Nanobody replacements against 4-vinyl reductase 4VR

The target is 4-vinyl reductase 4VR from Methanotorris formicicus.

Target sequence: MSYIAIKKIKEKGSEITLYEIGYEFGKFLKPKNIRELKTFFRKNNLGILEIESRKPFILKVRECAMCGGLEINEPICYFDAGLLAGALECILNKTVVVDEIKCMGQGYDACYFKIGVVNNNPTISEY

Starting nanobody, numbered sequentially along the chain: EVQLVESGGGLVQPGGSLRLSCAASGFTVYRYFMAWFRQAPGKEREGVSGIVSHSGSTYYADSVKGRFTISSDNAKNTVYLQMNSLRPEDTAVYYCARYSAEGTITLSPESFAYWGKGTLVTVSS

Predicted structure:
């Protein structure tokens, strides 16, 4: 799709809006575990969700619907990042932050999302 | 290029108030764990407060609970620390920081990759 569409996604406010919509949707899904979230991704053609690593905690989405076919220089899957944050907060009952570090639109084999989980008492490490 | 610029520090009398600001660029504060740290002379840098704007979650060190309030303004991409009922022991350089989202997040200085230059707060008669 065109440079104009990619530029609009990158405009001020679009990142927040897409992340927020994804976040609320993930909270709405209320999955009990990652297995249910994987099933949702497959059944709804969002891509194939897998655990890439547990330490550091990284999830990946193969065949990502958001950025497939794009040619971009940076990660743009803000809806997916938000969705993962909202869903994982339900699964973990903790605050979650999600950052996309690699994107299929950049030419990688999948979209990769780094997961941060906030301890209820963040001055005490559980790592 | 991630940048964090603190402002609002100064000299204030005990019992007074100050509001610190952290203007961020190169990223949006909305989806990151943002924090305030402080370092008093001869002491280690310590966590003061943290916020995750998208969830509304806020965190405070016990020494500042009830006196300090962290907040954010997404339109200005700015995080604030409202400091009330200030005491001489609050005297420090205050730093804004962004956590590198990786694993379990704690208010430990070694867990943060991006820092501002700091703003000095002096609480003295």
């Amino acid at each position: 799709m065109s440079y104009i569409a990619i530029k609009k996604i990158k405009e001020k406010g679009s990142e927040i809006t897409l992340y927020e919509i994804g976040y609320e949707f993930g909270k709405f899904l209320k999955p009990k575990n990652i297995r249910e979230l994987k099933t949702f991704f497959r059944k709804n053609n969002l891509g194939i969700l897998e655990i890439e690593s547990r330490k550091p905690f990284i999830l990946k989405v193969r065949e990502c619907a958001m950025c497939g076919g794009l040619e971009i220089n940076e990660p743009i899957c803000y809806f997916d990042a938000g969705l993962l944050a909202g869903a994982l907060e339900c699964i973990l009952n903790k605050t979650v932050v999600v950052d996309e570090i690699k994107c299929m639109g950049q030419g990688y084999d999948a979209c990769y999302f780094k997961i941060g989980v906030v301890n209820n008492n963040p001055t005490i490490s559980e790592y | 290029e991630v940048q964090l610029v603190e402002s609002g520090g100064g000299l204030v009398q005990p019992g007074g108030s100050l509001r610190l600001s952290c203007a961020a660029s190169g990223f949006t504060v909305y989806r990151y764990f943002m924090a305030w740290f402080r370092q008093a002379p001869g002491k280690e840098r310590e966590g003061v407060s943290g916020i995750v704007s998208h969830s509304g979650s806020t965190y405070y060190a016990d020494s500042v609970k009830g006196r300090f309030t962290i907040s954010s303004d997404n339109a200005k991409n700015t995080v604030y620390l409202q400091m009330n009922s200030l005491r001489p022991e609050d005297t420090a350089v205050y730093y804004c920081a962004r956590y590198s989202a990786e694993g379990t997040i704690t208010l430990s200085p070694e867990s943060f990759a991006y820092w501002g230059k700091g703003t000095l707060v002096t609480v003295s008669s």

All structures and binding outcomes here are computational estimates, and none has been measured.

Y59F, in the nanobody's CDR2, leaves computed binding about the same. The tyrosine lies against target V118, N120 and P122, while phenylalanine, lacking the hydroxyl, keeps only V118. The other contacts seem to be worth little, and the starting design stays.

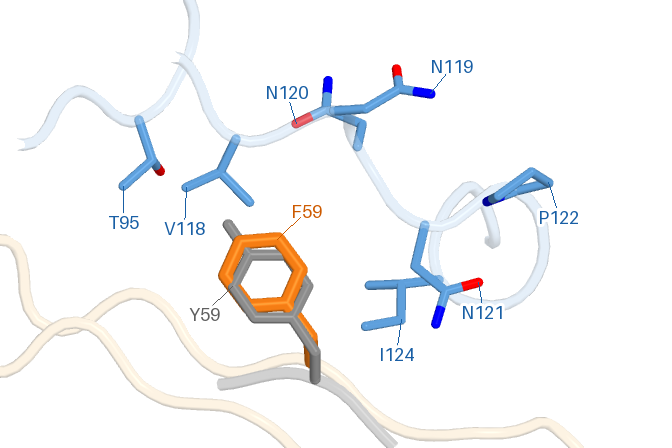
Y59F near target V118, N120 and P122, with the old side chain gray, the new one orange and target residues blue. Dashes in these pictures mark polar contacts in a single prediction; the description keeps to bonds found in a majority of the models.

T104I in CDR3 makes no appreciable difference to predicted affinity. Both side chains only graze target V117 and N119, so the added hydrophobic surface probably has little to cover. A salt bridge appears between binder E102 and target K114, with no net benefit, and the mutant is set aside.

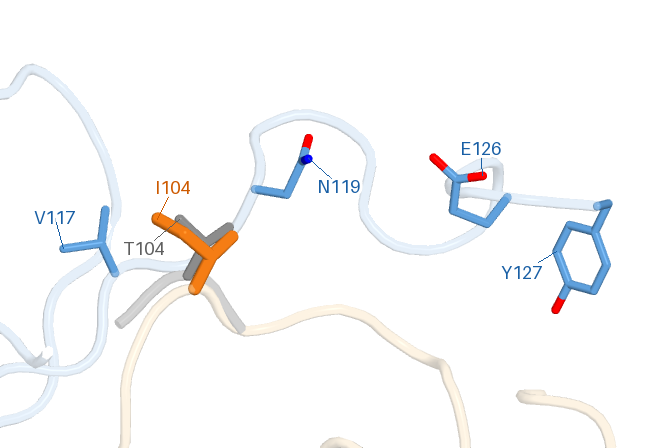
T104I beside target V117, N119 and E126.

With S57G/G103M, computed binding goes down. Glycine at binder position 57 gives up the serine's hydrogen bond to target T95. The methionine keeps the backbone bond to target V117 and reaches target F57, while nearby packing shifts, including losses at target P122. Either replacement could be responsible, and neither is kept.

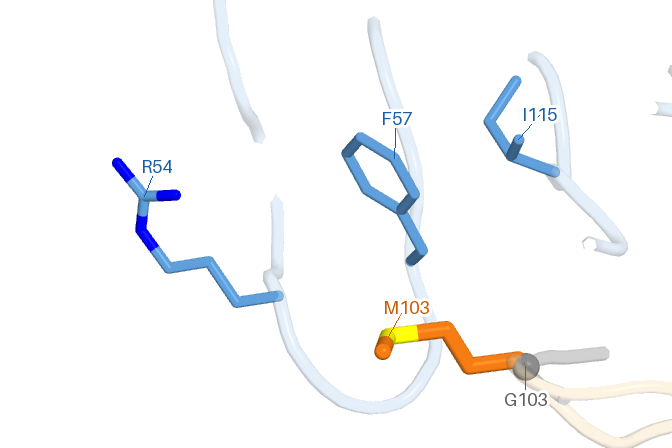
G103M with target R54, F57 and I115.

V52K in CDR2 is expected to reduce affinity sharply. The valine rests on target T95 and V97, whereas the lysine mutant cannot be placed reliably on the target. A long, charged side chain probably fits poorly where a small hydrophobic one covers this surface, and valine stays.

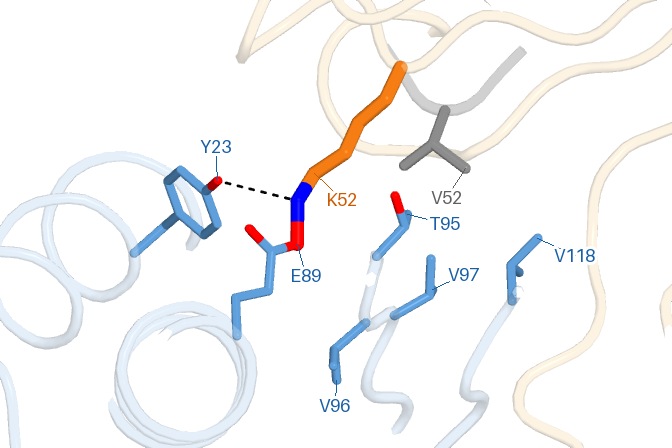
V52K near target T95, V96 and V97.

Y30L/S55A/E102S holds computed binding level. Leucine covers the same target helix residues as tyrosine, I16, Y19 and E20, and binder position 55 remains marginal. Binder S102 stays against target K114 and hydrogen-bonds to the backbone of target F57, while binder R31 loses its bond to the backbone of target V98. These changes may be small or may cancel, and the starting design is retained.

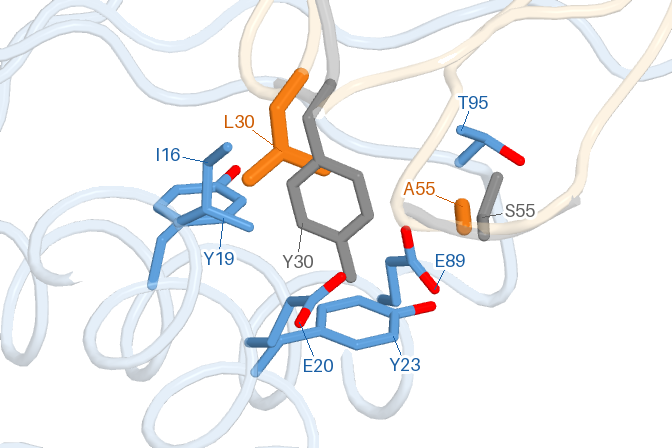
Y30L and S55A with target I16, Y19, E20, Y23, E89 and T95.

Y30S/R31K in CDR1 lowers computed binding and is dropped. Serine only skims the helix that tyrosine covers. Lysine still meets target Y19, but loses the arginine's salt bridges to target E15 and D99 and its bond to the V98 backbone. Positive charge alone apparently cannot reproduce the contacts of arginine's broad guanidinium group, although the cost cannot be divided between the replacements.

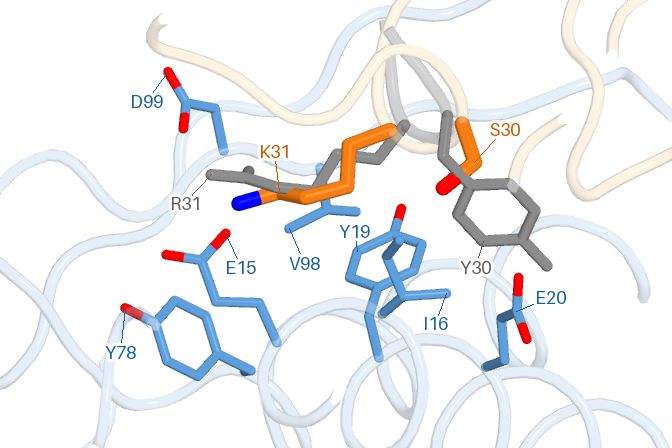
R31K and Y30S among target E15, I16, Y19, E20 and D99.

With Y59I/E102S, computed binding goes up. Isoleucine gives up most of the tyrosine's contacts and just brushes target V118. Serine, shorter than glutamate and uncharged, hydrogen-bonds to the backbone of target F57 and sits against target F57 and K114. That bond may help, but it also forms in Y30L/S55A/E102S without a gain, so neither replacement can take sole credit. Both are carried forward in the best design so far.

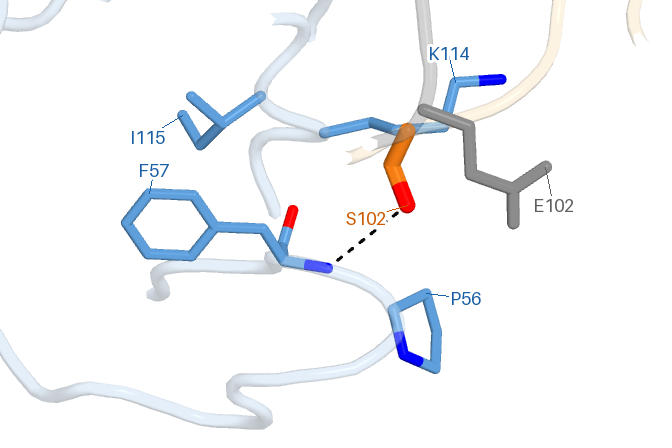
E102S beside target P56, F57, K114 and I115.

Adding A101L in CDR3 is expected to reduce affinity. Alanine and leucine alike make only glancing contact with target K114, so the contacts do not explain the loss. The larger side chain may lack room in the loop as it stands, and this mutant is not kept.

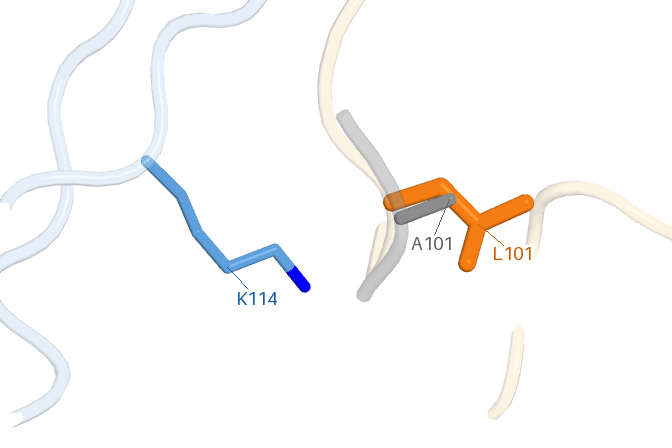
A101L next to target K114.

S55A on its own leaves predicted affinity essentially unchanged. The serine lies at the fringe of target Y23 and T95, and alanine is similarly loose there, also grazing target E89. The hydroxyl appears dispensable, and Y59I/E102S remains the best design so far.

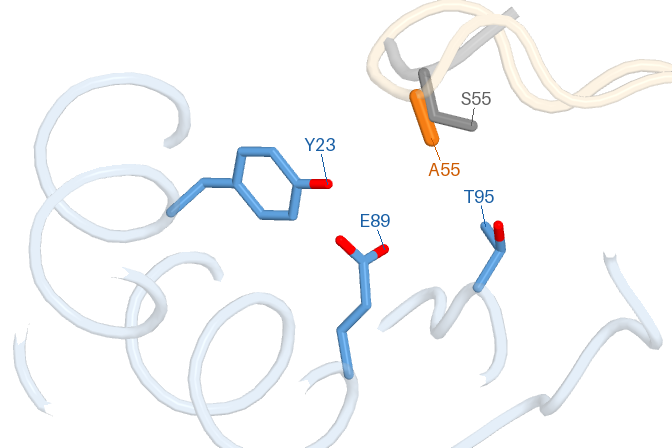
S55A with target Y23, E89 and T95.

T28Y/S100E/I105R sends computed binding far down, and no dependable bound structure emerges. Before the replacements, binder T28 hydrogen-bonds to target E15, and binder S100 makes a backbone hydrogen bond with target K114. Binder I105 lies along target G116, V117 and V118, pairing backbones with V117. Arginine on that nonpolar stretch is a plausible cause, but so is the new bulk or charge at the other positions. All are discarded.

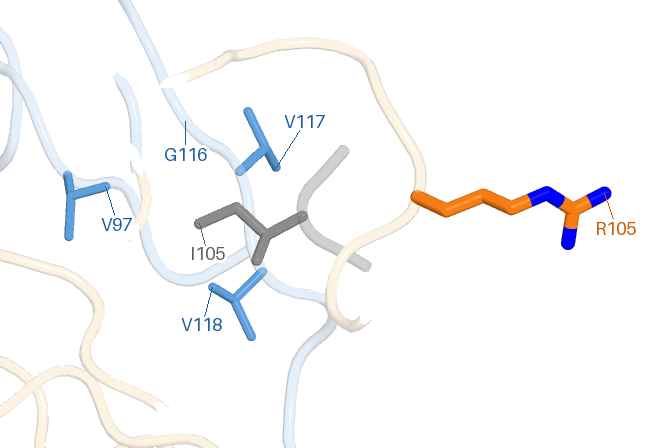
I105R laid onto the earlier design's pose, with target V97, G116, V117 and V118.

G103Q is expected to reduce affinity. In the best design so far, this CDR3 glycine pairs its backbone with target I115 and V117. Glutamine keeps the V117 bond and reaches target K55, but loses the I115 bond, and new contacts elsewhere do not compensate. Together with the earlier mutant containing G103M, this suggests that glycine lets the loop fit closely along the target strand. Glycine stays.

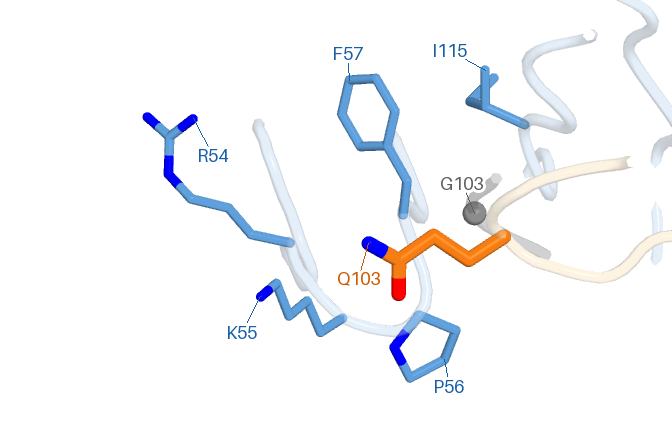
G103Q near target K55, F57 and I115.

For Y32H/S100A/S102R, computed binding falls steeply, and the mutant has no trustworthy placement. It removes the tyrosine that hydrogen-bonds to target D99 and the serine that bonds to the backbone of target F57, and also alters binder position 100. Arginine at 102 would bring positive charge close to target K114. Any of these could contribute, and none is carried forward.

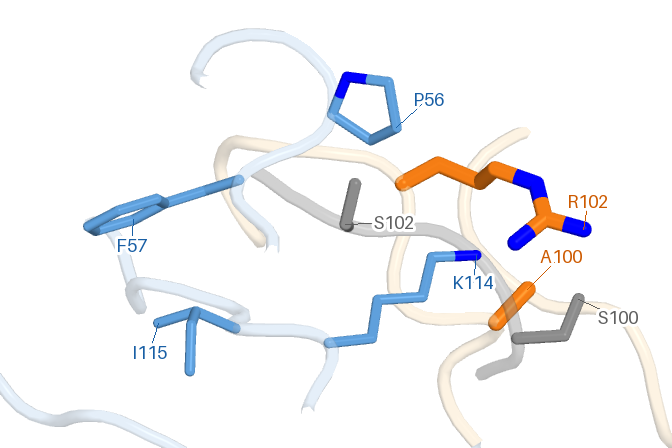
S102R and S100A with target P56, F57, K114 and I115.

H54Y in CDR2 is expected to enhance affinity. Histidine already lies against target Y19 and Y23. Tyrosine keeps that aromatic packing and adds hydrogen bonds to target Y19 and the backbone of target V96, so its longer, hydroxyl-tipped ring seems suited to bridging helix and strand. Nearby, the bond to target T95 passes from binder S57 to S55, and binder I105 gains contact with target V97. H54Y/Y59I/E102S becomes the best design so far.

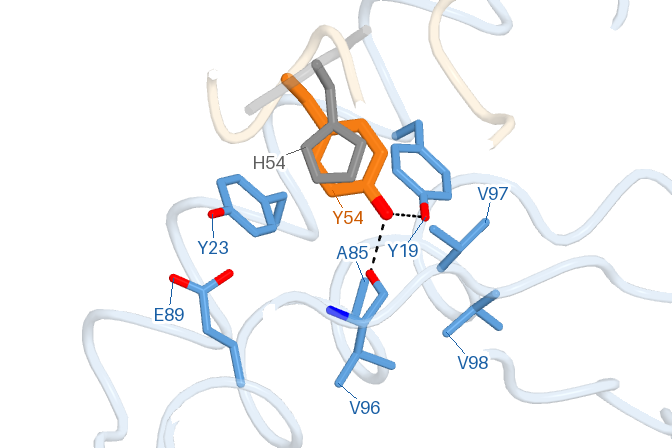
H54Y among target Y19, Y23, V96 and V97.

G26S/T104W has no clear effect on computed binding. Binder position 26 makes no lasting contact with either side chain. Tryptophan spreads over target K94, V117 and N119, where threonine hardly reaches V117. As with T104I, more bulk here brings no evident reward, perhaps because the site is exposed, and the pair is not adopted.

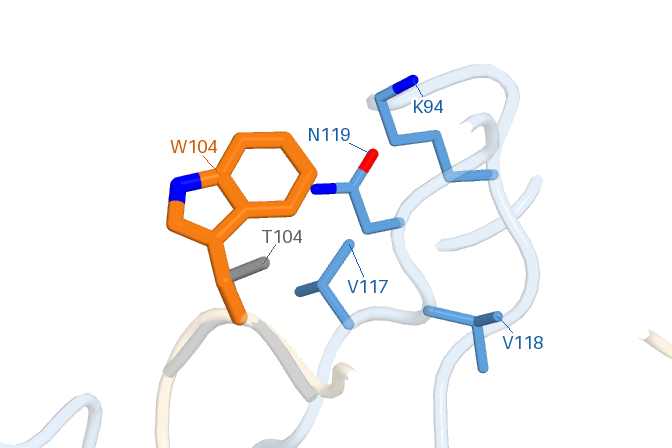
T104W beside target K94, V117 and N119.

E110S leaves predicted affinity where it is. Neither glutamate nor serine at this CDR3 position engages the target steadily, which probably explains why the charge matters so little. The best design so far keeps its glutamate.

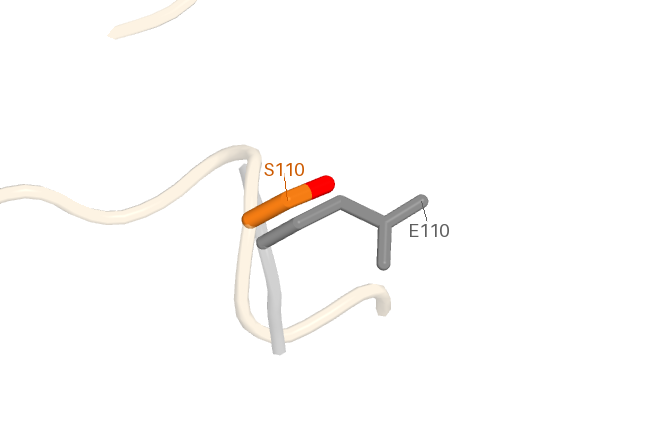
E110S, with no target residue close enough to be drawn.

With Y54H/I59Y/S111T, computed binding goes down. The mutant undoes two retained replacements, while binder position 111 stays off the interface. Histidine still meets target Y19 and Y23 and here bonds to the backbone of target V96, but the hydrogen bond to Y19 disappears. Binder Y59 regains target P122 and loses target I124. The result fits a benefit from tyrosine's bond to Y19 without isolating it, and the mutant is dropped.

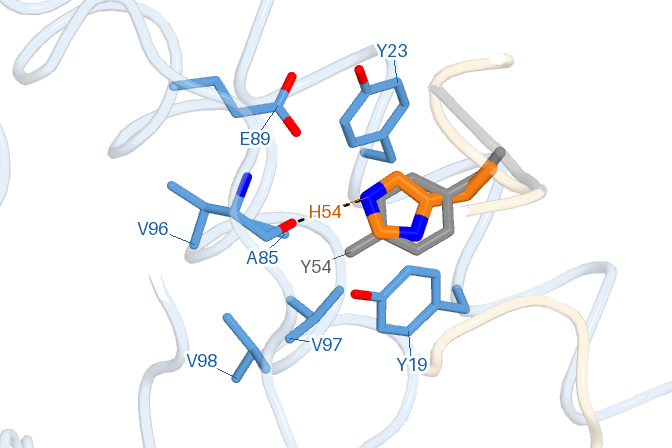
Y54H among target Y19, Y23, V96 and V97.

S55A, now alongside binder Y54, again leaves computed binding about level. This time the serine has a hydrogen bond to target T95 to lose, but binder S57 takes it over. The neighboring serines appear able to stand in for one another, and the best design so far is unchanged.

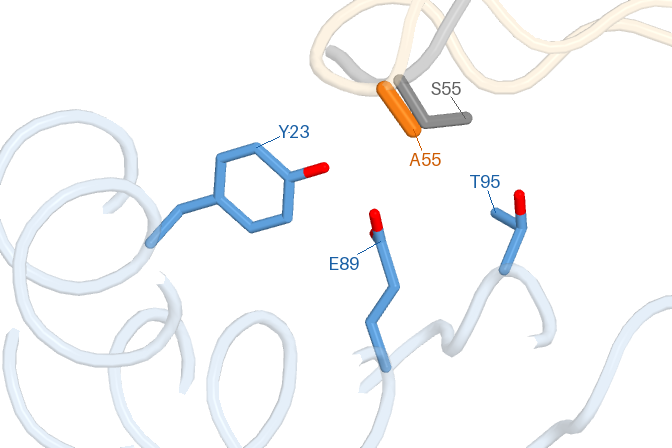
S55A near target Y23, E89 and T95.

S55A/Y99A/A101L is expected to enhance affinity. Where alanine only grazes target K114, binder L101 now settles against target V97, V98, D99, K114, I115 and G116, across neighboring strands. Binder position 99 has no steady target contact before or after, and the hydrogen bonds from binder S55 to target T95 and binder S100 to target K114 are lost. S55A alone is neutral and A101L alone lowers computed binding in an earlier design, so removing the bulky tyrosine may give leucine room to reach the sheet. This remains an inference, since Y99A is never tried alone. All three replacements are kept.

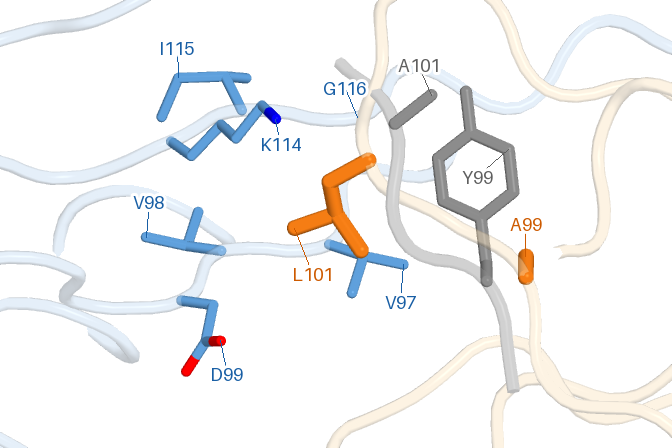
A101L and Y99A with target V97, V98, D99, K114, I115 and G116.

The best design overall is H54Y/S55A/Y59I/Y99A/A101L/E102S. Its computed binding is far above that of the starting nanobody, and its interface is predicted with confidence.

Final sequence: EVQLVESGGGLVQPGGSLRLSCAASGFTVYRYFMAWFRQAPGKEREGVSGIVSYAGSTIYADSVKGRFTISSDNAKNTVYLQMNSLRPEDTAVYYCARASLSGTITLSPESFAYWGKGTLVTVSS

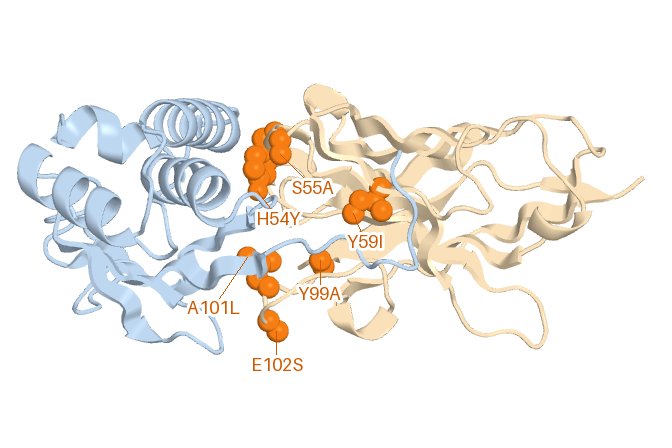
The whole final complex, with the target pale blue, the binder pale orange and side chains that differ from the start as orange spheres.

The predictions favor a binder that covers the target's strands with hydrophobic side chains and pairs its CDR3 backbone with target V117. On the binder, that means a compact V52 on target T95 and V97, G103 and I105 along the strand, and leucine at 101 when accompanied by a small residue at 99. They also favor tyrosine at binder position 54, where it can both pack and hydrogen-bond near target Y19 and Y23. The acidic target residues E15 and D99 are met by binder T28, R31 and Y32, while tyrosine or leucine at binder position 30 covers the adjoining helix. A small polar serine at binder position 102 is favored in combination with isoleucine at 59.

The predictions argue against lysine at binder position 52, long side chains at 103, and leucine at 101 while Y99 remains. Arginine at 102 or 105 and the Y30S/R31K pair also warrant caution, though that evidence comes only from combined replacements. The changes tried at binder positions 26, 55, 104 and 110 show little sign of moving computed binding, even where they add contact.